# Designing a Minibinder for Pyridoxal Phosphate Homeostasis Protein

A methionine lies exposed on a helix, in a small nonpolar patch edged with charged side chains. It belongs to our target, the pyridoxal phosphate homeostasis protein of Alphaproteobacteria. What should a 71-residue minibinder offer such a surface?

Target sequence: MILSKENANVNTLMISEISNNINYIRKAINRSAAESELDPAAVTLIAVSKGQPIEKIEAALIAGQRVFAENRIQEAESKWLNYRTCYDNIELHLICPLQTNKVSKAVKIFDVIQTIDRPKLAWKIAKETEKQNRRLTCYIQVNTGEENHKAGVTPSSADAFIARCRDGFGLNIAGLMCIPPVNDNSILHFAMLREIAKRNNIANLSMGMSNDFEKAVKMGATHVRIGTAIFNKSK

Starting binder: GDDDRAARERRWFRRFMRFLMELIAKLYKTDPDLGRELLPYFLRYAARHRRRARRDDDDDSDDDDRDDDDF

Predicted structure:
Amino acid sequence: MILSKENANVNTLMISEISNNINYIRKAINRSAAESELDPAAVTLIAVSKGQPIEKIEAALIAGQRVFAENRIQEAESKWLNYRTCYDNIELHLICPLQTNKVSKAVKIFDVIQTIDRPKLAWKIAKETEKQNRRLTCYIQVNTGEENHKAGVTPSSADAFIARCRDGFGLNIAGLMCIPPVNDNSILHFAMLREIAKRNNIANLSMGMSNDFEKAVKMGATHVRIGTAIFNKSK
Amino acid sequence: GDDDRAARERRWFRRFMRFLMELIAKLYKTDPDLGRELLPYFLRYAARHRRRARRDDDDDSDDDDRDDDDF
Repeated sequence: MILSKENANVNTLMISEISNNINYIRKAINRSAAESELDPAAVTLIAVSKGQPIEKIEAALIAGQRVFAENRIQEAESKWLNYRTCYDNIELHLICPLQTNKVSKAVKIFDVIQTIDRPKLAWKIAKETEKQNRRLTCYIQVNTGEENHKAGVTPSSADAFIARCRDGFGLNIAGLMCIPPVNDNSILHFAMLREIAKRNNIANLSMGMSNDFEKAVKMGATHVRIGTAIFNKSK
Repeated sequence: GDDDRAARERRWFRRFMRFLMELIAKLYKTDPDLGRELLPYFLRYAARHRRRARRDDDDDSDDDDRDDDDF
């Protein structure tokens, strides 16, 4: 870490603000889990670092954050190359739709892909994980609102697709993910994802964002995805 | 095939609604405010999907799945 006197003052304030934001969110997670008699330690805060400058990512790392999500593969590669050598236990999640021609790079860079929703993608991920000798963690995205333009398998198709990925392609399907419709109460969609996961013996639920993560935690989320409330909130 | 698609969707719907009823009942014991918040959306969702499912599947043969015996 190299700091001039002026840069040290700016970096100190940035580290303090991001640390306070993370602590505030962690406290809200802990309270929500406790109110529903759930284990607060079972909830992972994912810091969504897409579009954030390297200084804010380093501030979050100094504050102890280790789980991050990115939505652009090239951006993630350039940002995270050196941090994996400097910090233990960094875990990177890909949370954007993944084109099949980008699978090789995604498997190289990410620890978790949360956006698997079609057989061709799942097959290519399976082939690349074998080729690269990697055991990648995979979440299937479910389009719980059945919105025509949103990624994800339909709820009624989820069982067959999970089985195909797990038993047919040999993927490590460890979780499900959803992004509920903006105009709907997310609690129903969280319940839907939870039911699908329970029926398929899947432990992880990636659901809940800045506006609804407390409800998601109460509904059994294991991973919540928080961006601007960590990186761009002043105070 | 596609002939089984409607049956698969009815089965999924019945399983999900049973799960929701059990979850709401549990929530009324552990987090009643959350249970009260979920109940109106559950009822509206069930009514909308039940009307569509019945209209599409209005033959008299019921599929008696053990998961759906409380209708």

All structures and outcomes here come from a structural model, so they are plausible predictions that no experiment has checked.

The methionine is the target's Met192. At the start, the binder's first helix lays Trp12, Phe16 and Phe19 on and around it, while the second brings Leu34, Leu38, Tyr41 and Tyr45 toward the target's Asn185, Ile187 and Leu188. Each round edits the best design so far, called the parent sequence, and is judged against it.

## Round 1: F42V

What happens when a phenylalanine in the binder's second helix shrinks to valine?

Result: The predicted effect is positive, and F42V enters the parent sequence. Phe42 has no lasting contact with the target, whereas Val42 grazes the target's Leu188, and the binder's Leu20 now rests against that leucine too. Removing the ring may let both helices settle around it.

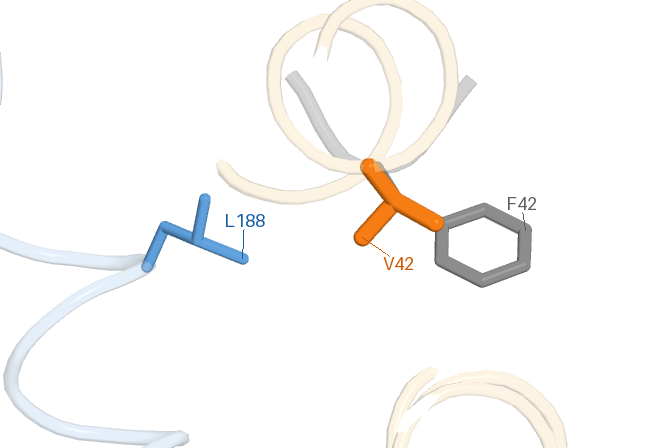
F42V beside target Leu188, with the old side chain gray, the new one orange and target residues blue. These views use one predicted model apiece and draw its polar contacts as dashes; a bond that most other predictions lack is treated as absent in the text.

## Round 2: Y41A

How does the binder fare if the neighboring tyrosine is cut back to alanine?

Result: The predicted effect is neutral, and the parent sequence stays. Tyr41 lies against the target's Asn185 and Ile187, while alanine only brushes Asn185 and Leu188. The binder shifts, its Glu37 trading target Ile187 for Asn185 and its Arg48 forming a salt bridge with target Asp184. These gains may offset the missing ring.

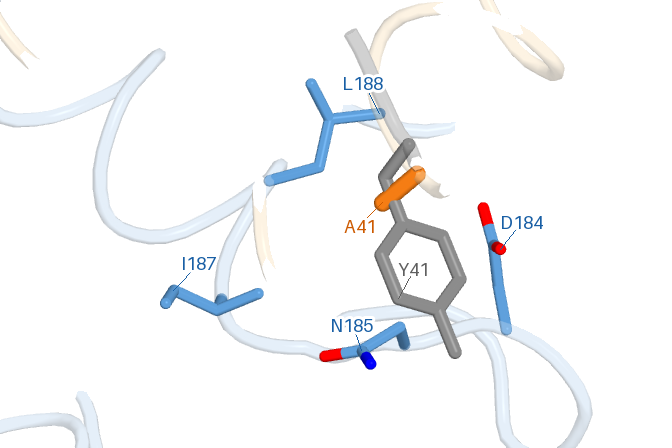
Y41A with target Asp184, Asn185, Ile187 and Leu188.

## Round 3: R15G, Y45W and D58G

What do you expect from glycines in the first helix and the tail, plus tryptophan in the second helix?

Result: The variant is far inferior by the score and is dropped. The binder's Arg15 forms a salt bridge with target Asp159 and leans on target Arg199 despite their like charges; glycine does neither. Trp45 keeps the tyrosine's contact with target Leu188 but loses Met192, position 58 stays unengaged, and the binder shifts. Glycine may also loosen the helix, but this round cannot apportion the blame.

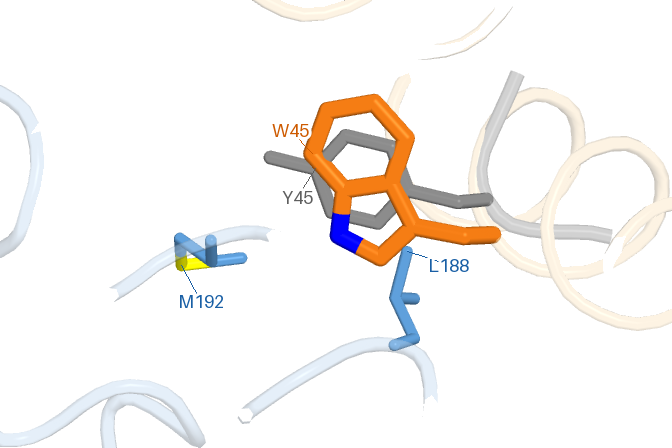
Y45W with target Leu188 and Met192.

## Round 4: Y28R, R44A and R52Y

Suppose we make one edit late in the first helix and two in the second. What follows?

Result: This design is superior by the score, and all three edits are carried forward. None of these positions holds a steady contact with the target, before or after. The binder's Lys26 is no longer close to target Arg194, which may ease repulsion, but the contacts do not show which edit helps.

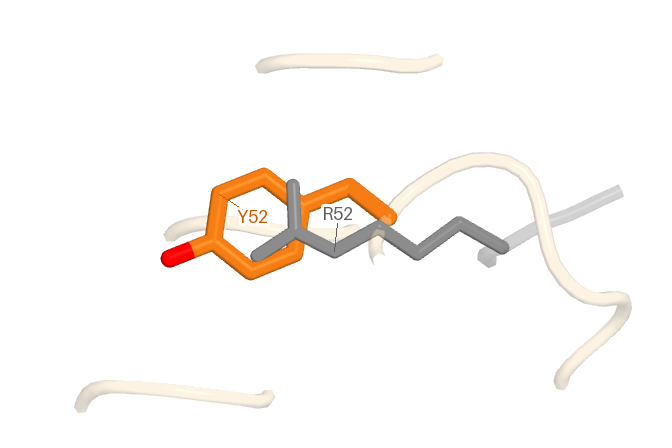
R52Y, with the old binder laid onto the new pose and no target residue near enough to draw.

## Round 5: H49F

Does it matter if a histidine in the second helix becomes phenylalanine?

Result: The predicted effect is negative, so the binder keeps His49. Neither ring engages the target consistently, and the contacts leave the loss unexplained.

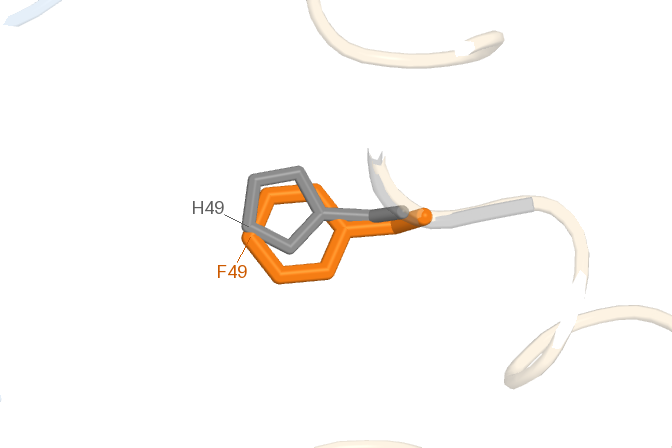
H49F, with no target residue within drawing range.

## Round 6: R8T and R15W

What if two arginines of the first helix become threonine and tryptophan?

Result: A strongly negative predicted effect rules the pair out. Thr8 only skims target Ser156, where Arg8 makes fuller contact. Trp15 lies against the target's Glu195 and Arg199 but cannot form the salt bridge with Asp159. As the binder shifts, its Phe16 loses target Ala191 and Glu195, and its Phe19 loses Arg194. New contacts with target Asp184 and Glu146 apparently do not compensate.

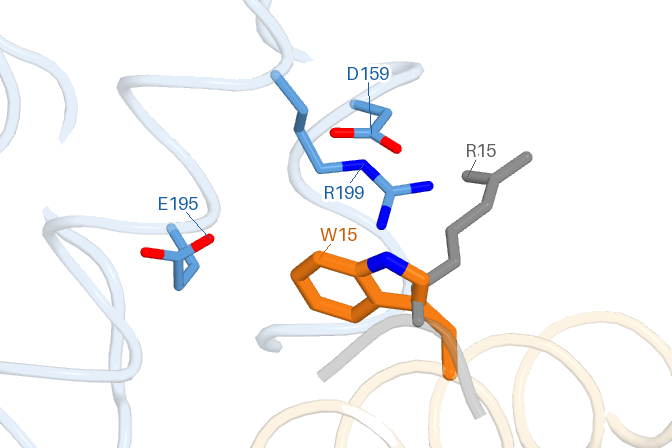
R15W with target Asp159, Glu195 and Arg199.

## Round 7: Y45W

What does tryptophan at binder position 45 do on its own?

Result: It is inferior by the score, and tyrosine stays. Tyr45 spans the target's Leu188 and Met192, while tryptophan reaches only Leu188. The binder's Leu38 gains target Leu188, but its Trp12 loses Ile196 and its Leu34 loses Met219. The larger ring seems to disturb the fit well beyond its own position.

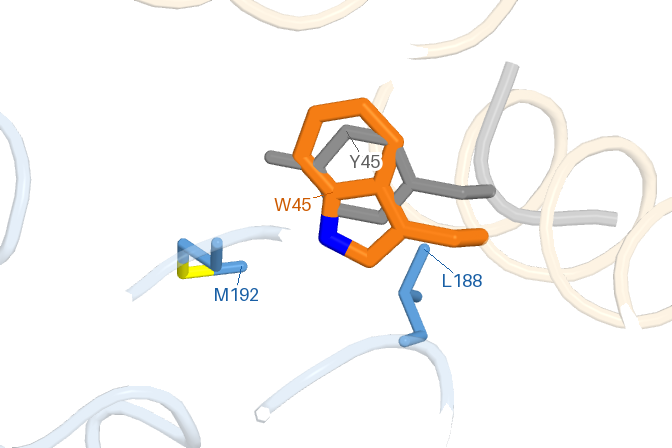
Y45W as a single edit, beside target Leu188 and Met192.

## Round 8: R15D, F19R and L23W

How does the first helix take a reversed charge, an added charge and a bulky ring?

Result: By the score it is far inferior, and nothing is kept. Asp15 loses the salt bridge to target Asp159, whose charge it now shares. Arg19 pairs with target Glu195 but gives up Ala191 and Arg194. Trp23 touches both of those and Met219, doing more than the leucine does, yet the binder shifts and its Trp12, Phe16 and Leu20 each lose a nonpolar partner. The new contacts appear to be a poor trade.

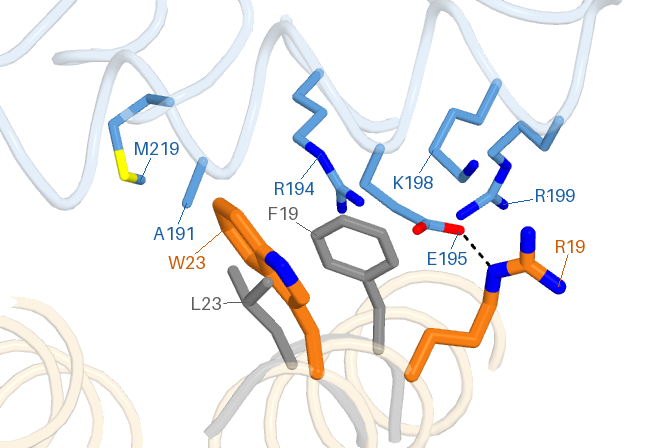
F19R and L23W with target Ala191, Arg194, Glu195, Lys198, Arg199 and Met219.

## Round 9: L39K and F71L

What comes of lysine in the second helix and leucine at the binder's very end?

Result: The score is about level, so neither edit is adopted. This fits their placement, since neither position has a stable target partner in either design.

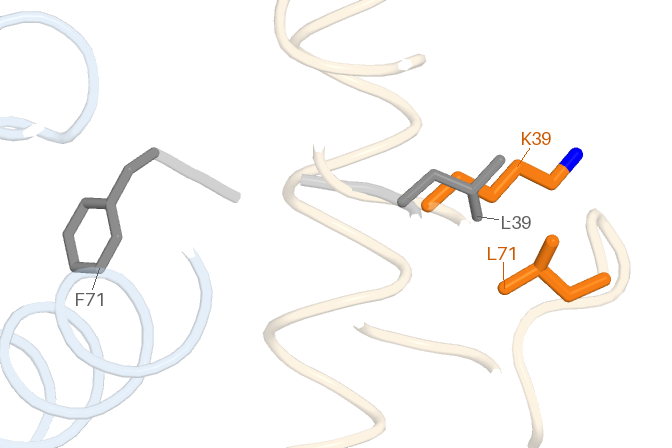
F71L and L39K, with the old binder overlaid on the new pose and no target residue close enough to show.

## Round 10: R15F, T30K and F71L

And if that terminal leucine comes with phenylalanine and lysine in the first helix?

Result: The predicted effect is strongly negative, and the parent sequence stands. Like tryptophan, Phe15 meets target Glu195 and Arg199 without bridging to Asp159. Lys30 drops the threonine's contact with the target's Glu37, and position 71 remains free. The binder moves, losing contacts from Phe16 and Phe19 and the hydrogen bond from its Asp31 to target Ser36. The resemblance to round 6 casts suspicion on position 15.

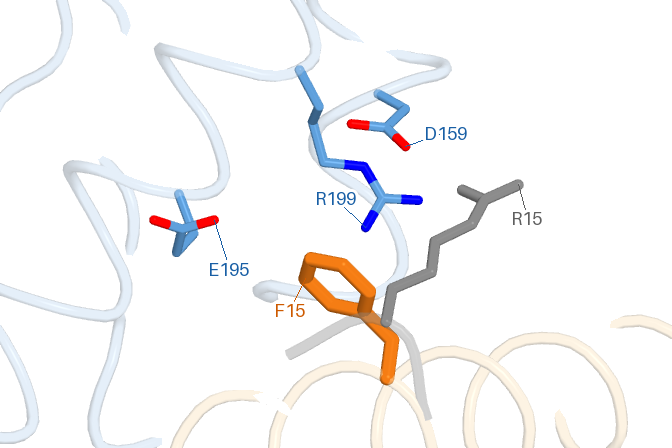
R15F with target Asp159, Glu195 and Arg199.

## Round 11: R15Q and D31H

What about glutamine at position 15, with histidine in the loop between the binder's helices?

Result: The pair is inferior by the score and is set aside. Gln15 still touches target Arg199 but lacks the charge to pair with Asp159. His31 replaces the hydrogen bond to target Ser36 with one to the backbone of Glu35, while staying against Ser36. The lost salt bridge is a plausible cause, though the loop edit may contribute.

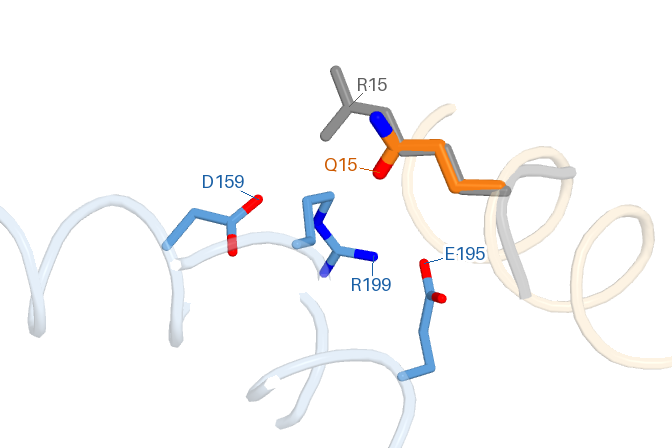
R15Q with target Asp159, Glu195 and Arg199.

## Round 12: F16Y

What does adding one hydroxyl to the binder's Phe16 do?

Result: Its predicted effect is large and negative, so phenylalanine remains. Phe16 nestles among the target's Leu188, Ala191, Met192 and Glu195. Tyrosine keeps Ala191 and Met192, loses Glu195, and hydrogen-bonds to the backbone of Leu188. Fitting a polar group into this largely nonpolar spot probably costs more than the bond repays.

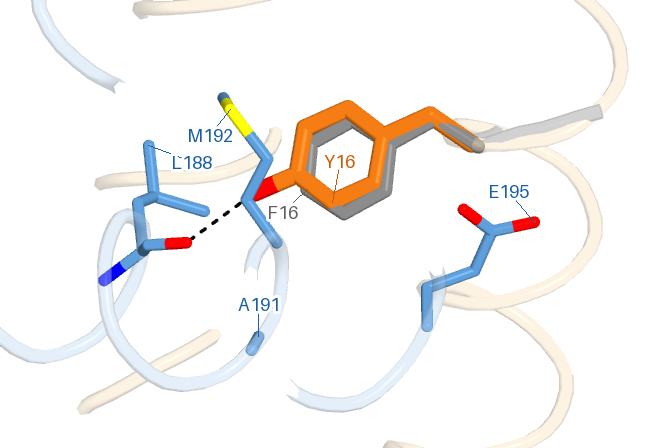
F16Y with target Leu188, Ala191, Met192 and Glu195.

## Round 13: D69N and F71L

What changes when the binder's tail gives up a negative charge and a ring?

Result: There is essentially no predicted effect, and the edits are not retained. Neither position holds on to the target, before or after. The binder's Lys26 again approaches the like charge of target Arg194, which suggests that this repulsion is a weak explanation for round 4.

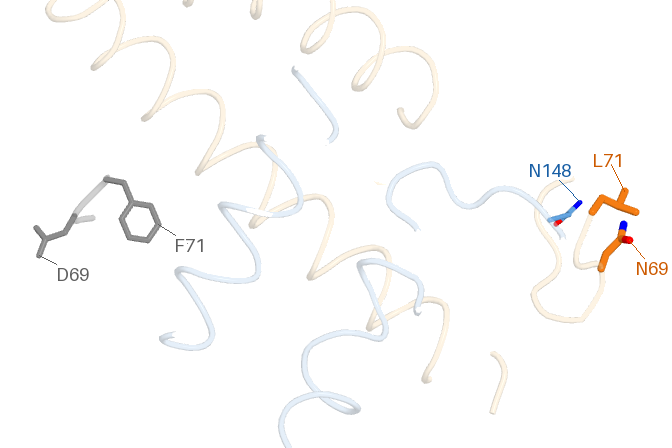
F71L and D69N with target Asn148, the old binder laid onto the new pose.

## Round 14: W12F and L39K

How does a smaller ring in the first helix fare alongside lysine at position 39?

Result: The predicted effect is positive, and both edits join the parent sequence. Phe12 touches the same target residues as tryptophan: Pro155, Ser156, Met192 and Ile196. Lys39 has no steady partner and was part of a neutral pair in round 9, so W12F is the likelier contributor, though it is never tested alone. The unchanged contacts do not explain the gain.

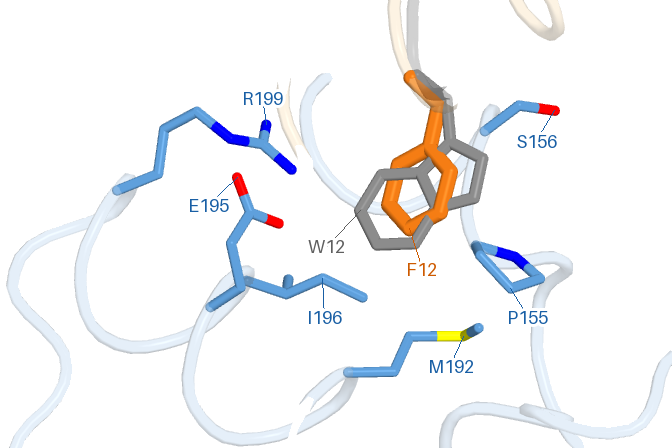
W12F with target Pro155, Ser156, Met192, Glu195, Ile196 and Arg199.

## Round 15: R36E

What follows from reversing a charge early in the binder's second helix?

Result: The two designs are about equal by the score, and Arg36 stays. Neither arginine nor glutamate makes sustained contact with the target, which probably explains the tolerance.

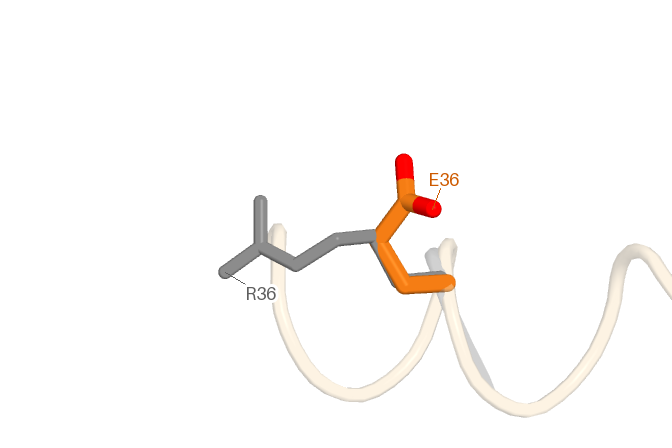
R36E, with no target residue near enough to draw.

## Round 16: F19Q and E37R

What if the binder's Phe19 turns polar while its Glu37 turns positive?

Result: This variant is far inferior by the score and is discarded. Gln19 leaves the target's Ala191, Arg194 and Glu195 for Met192. Arg37 loses both the contact with target Ile187 and the salt bridge to Lys215, which it would be expected to repel. The binder takes a different pose, perhaps because each helix has lost an anchor.

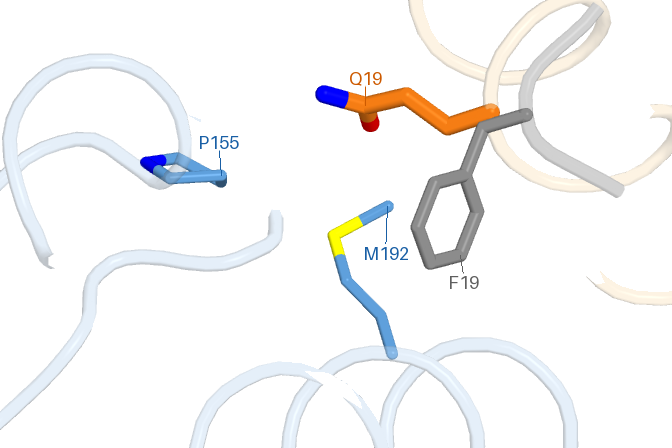
F19Q with target Pro155 and Met192, the old binder overlaid on the new pose.

## Round 17: F19I

How does isoleucine, nonpolar but branched, compare with the ring at binder position 19?

Result: The predicted effect is negative, and Phe19 is retained. Isoleucine reaches target Glu195 but not Ala191 or Arg194. The binder's Leu20, Asp31 and Leu34 also lose target Leu188, Ser36 and Lys218, respectively. Since arginine and glutamine miss Ala191 and Arg194 too, the broad, flat ring seems to matter beyond being nonpolar.

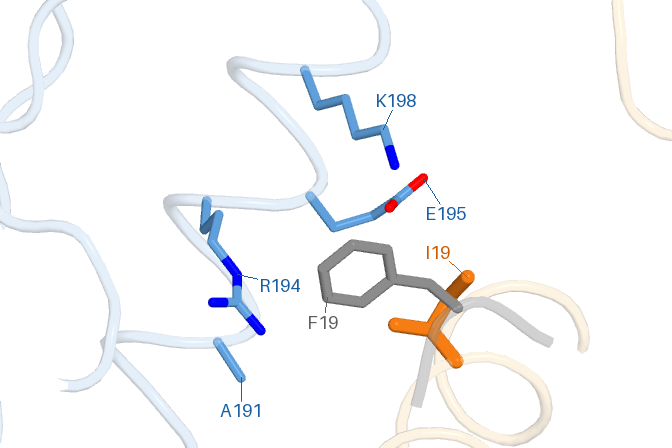
F19I with target Ala191, Arg194, Glu195 and Lys198.

## The final design and what the target wants

The best design comes from round 14 and carries W12F, Y28R, L39K, F42V, R44A and R52Y. It is far superior to the start by the score, and its interface is predicted with confidence.

Final binder: GDDDRAARERRFFRRFMRFLMELIAKLRKTDPDLGRELKPYVLAYAARHRRYARRDDDDDSDDDDRDDDDF

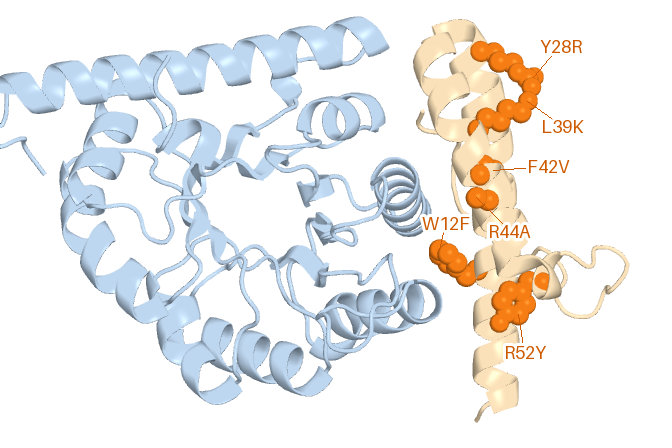
The final complex, with the target pale blue, the binder pale orange and side chains that differ from the start as orange spheres.

The predictions favor a stripe of phenylalanines on the binder's first helix: Phe12 by the target's Pro155, Met192 and Ile196, Phe16 over Leu188, Ala191 and Met192, and Phe19 across Ala191, Arg194 and Glu195. On the second helix, they favor leucines at 34 and 38 against target Ile187, a compact valine at 42, and tyrosine at 45 beside target Leu188.

Around this core, the favored design pairs binder Arg15 with target Asp159, binder Glu37 with target Lys215, and binder Asp31 with target Ser36. Every variant that replaces one of these fares worse, although always in company with other edits. Binder positions 36, 39 and 41 and the tip of the tail tolerate the changes tried.

The predictions argue against a hydroxyl on the ring at 16, losing the ring at 19, tryptophan at 45, phenylalanine at 49, and giving up either salt bridge.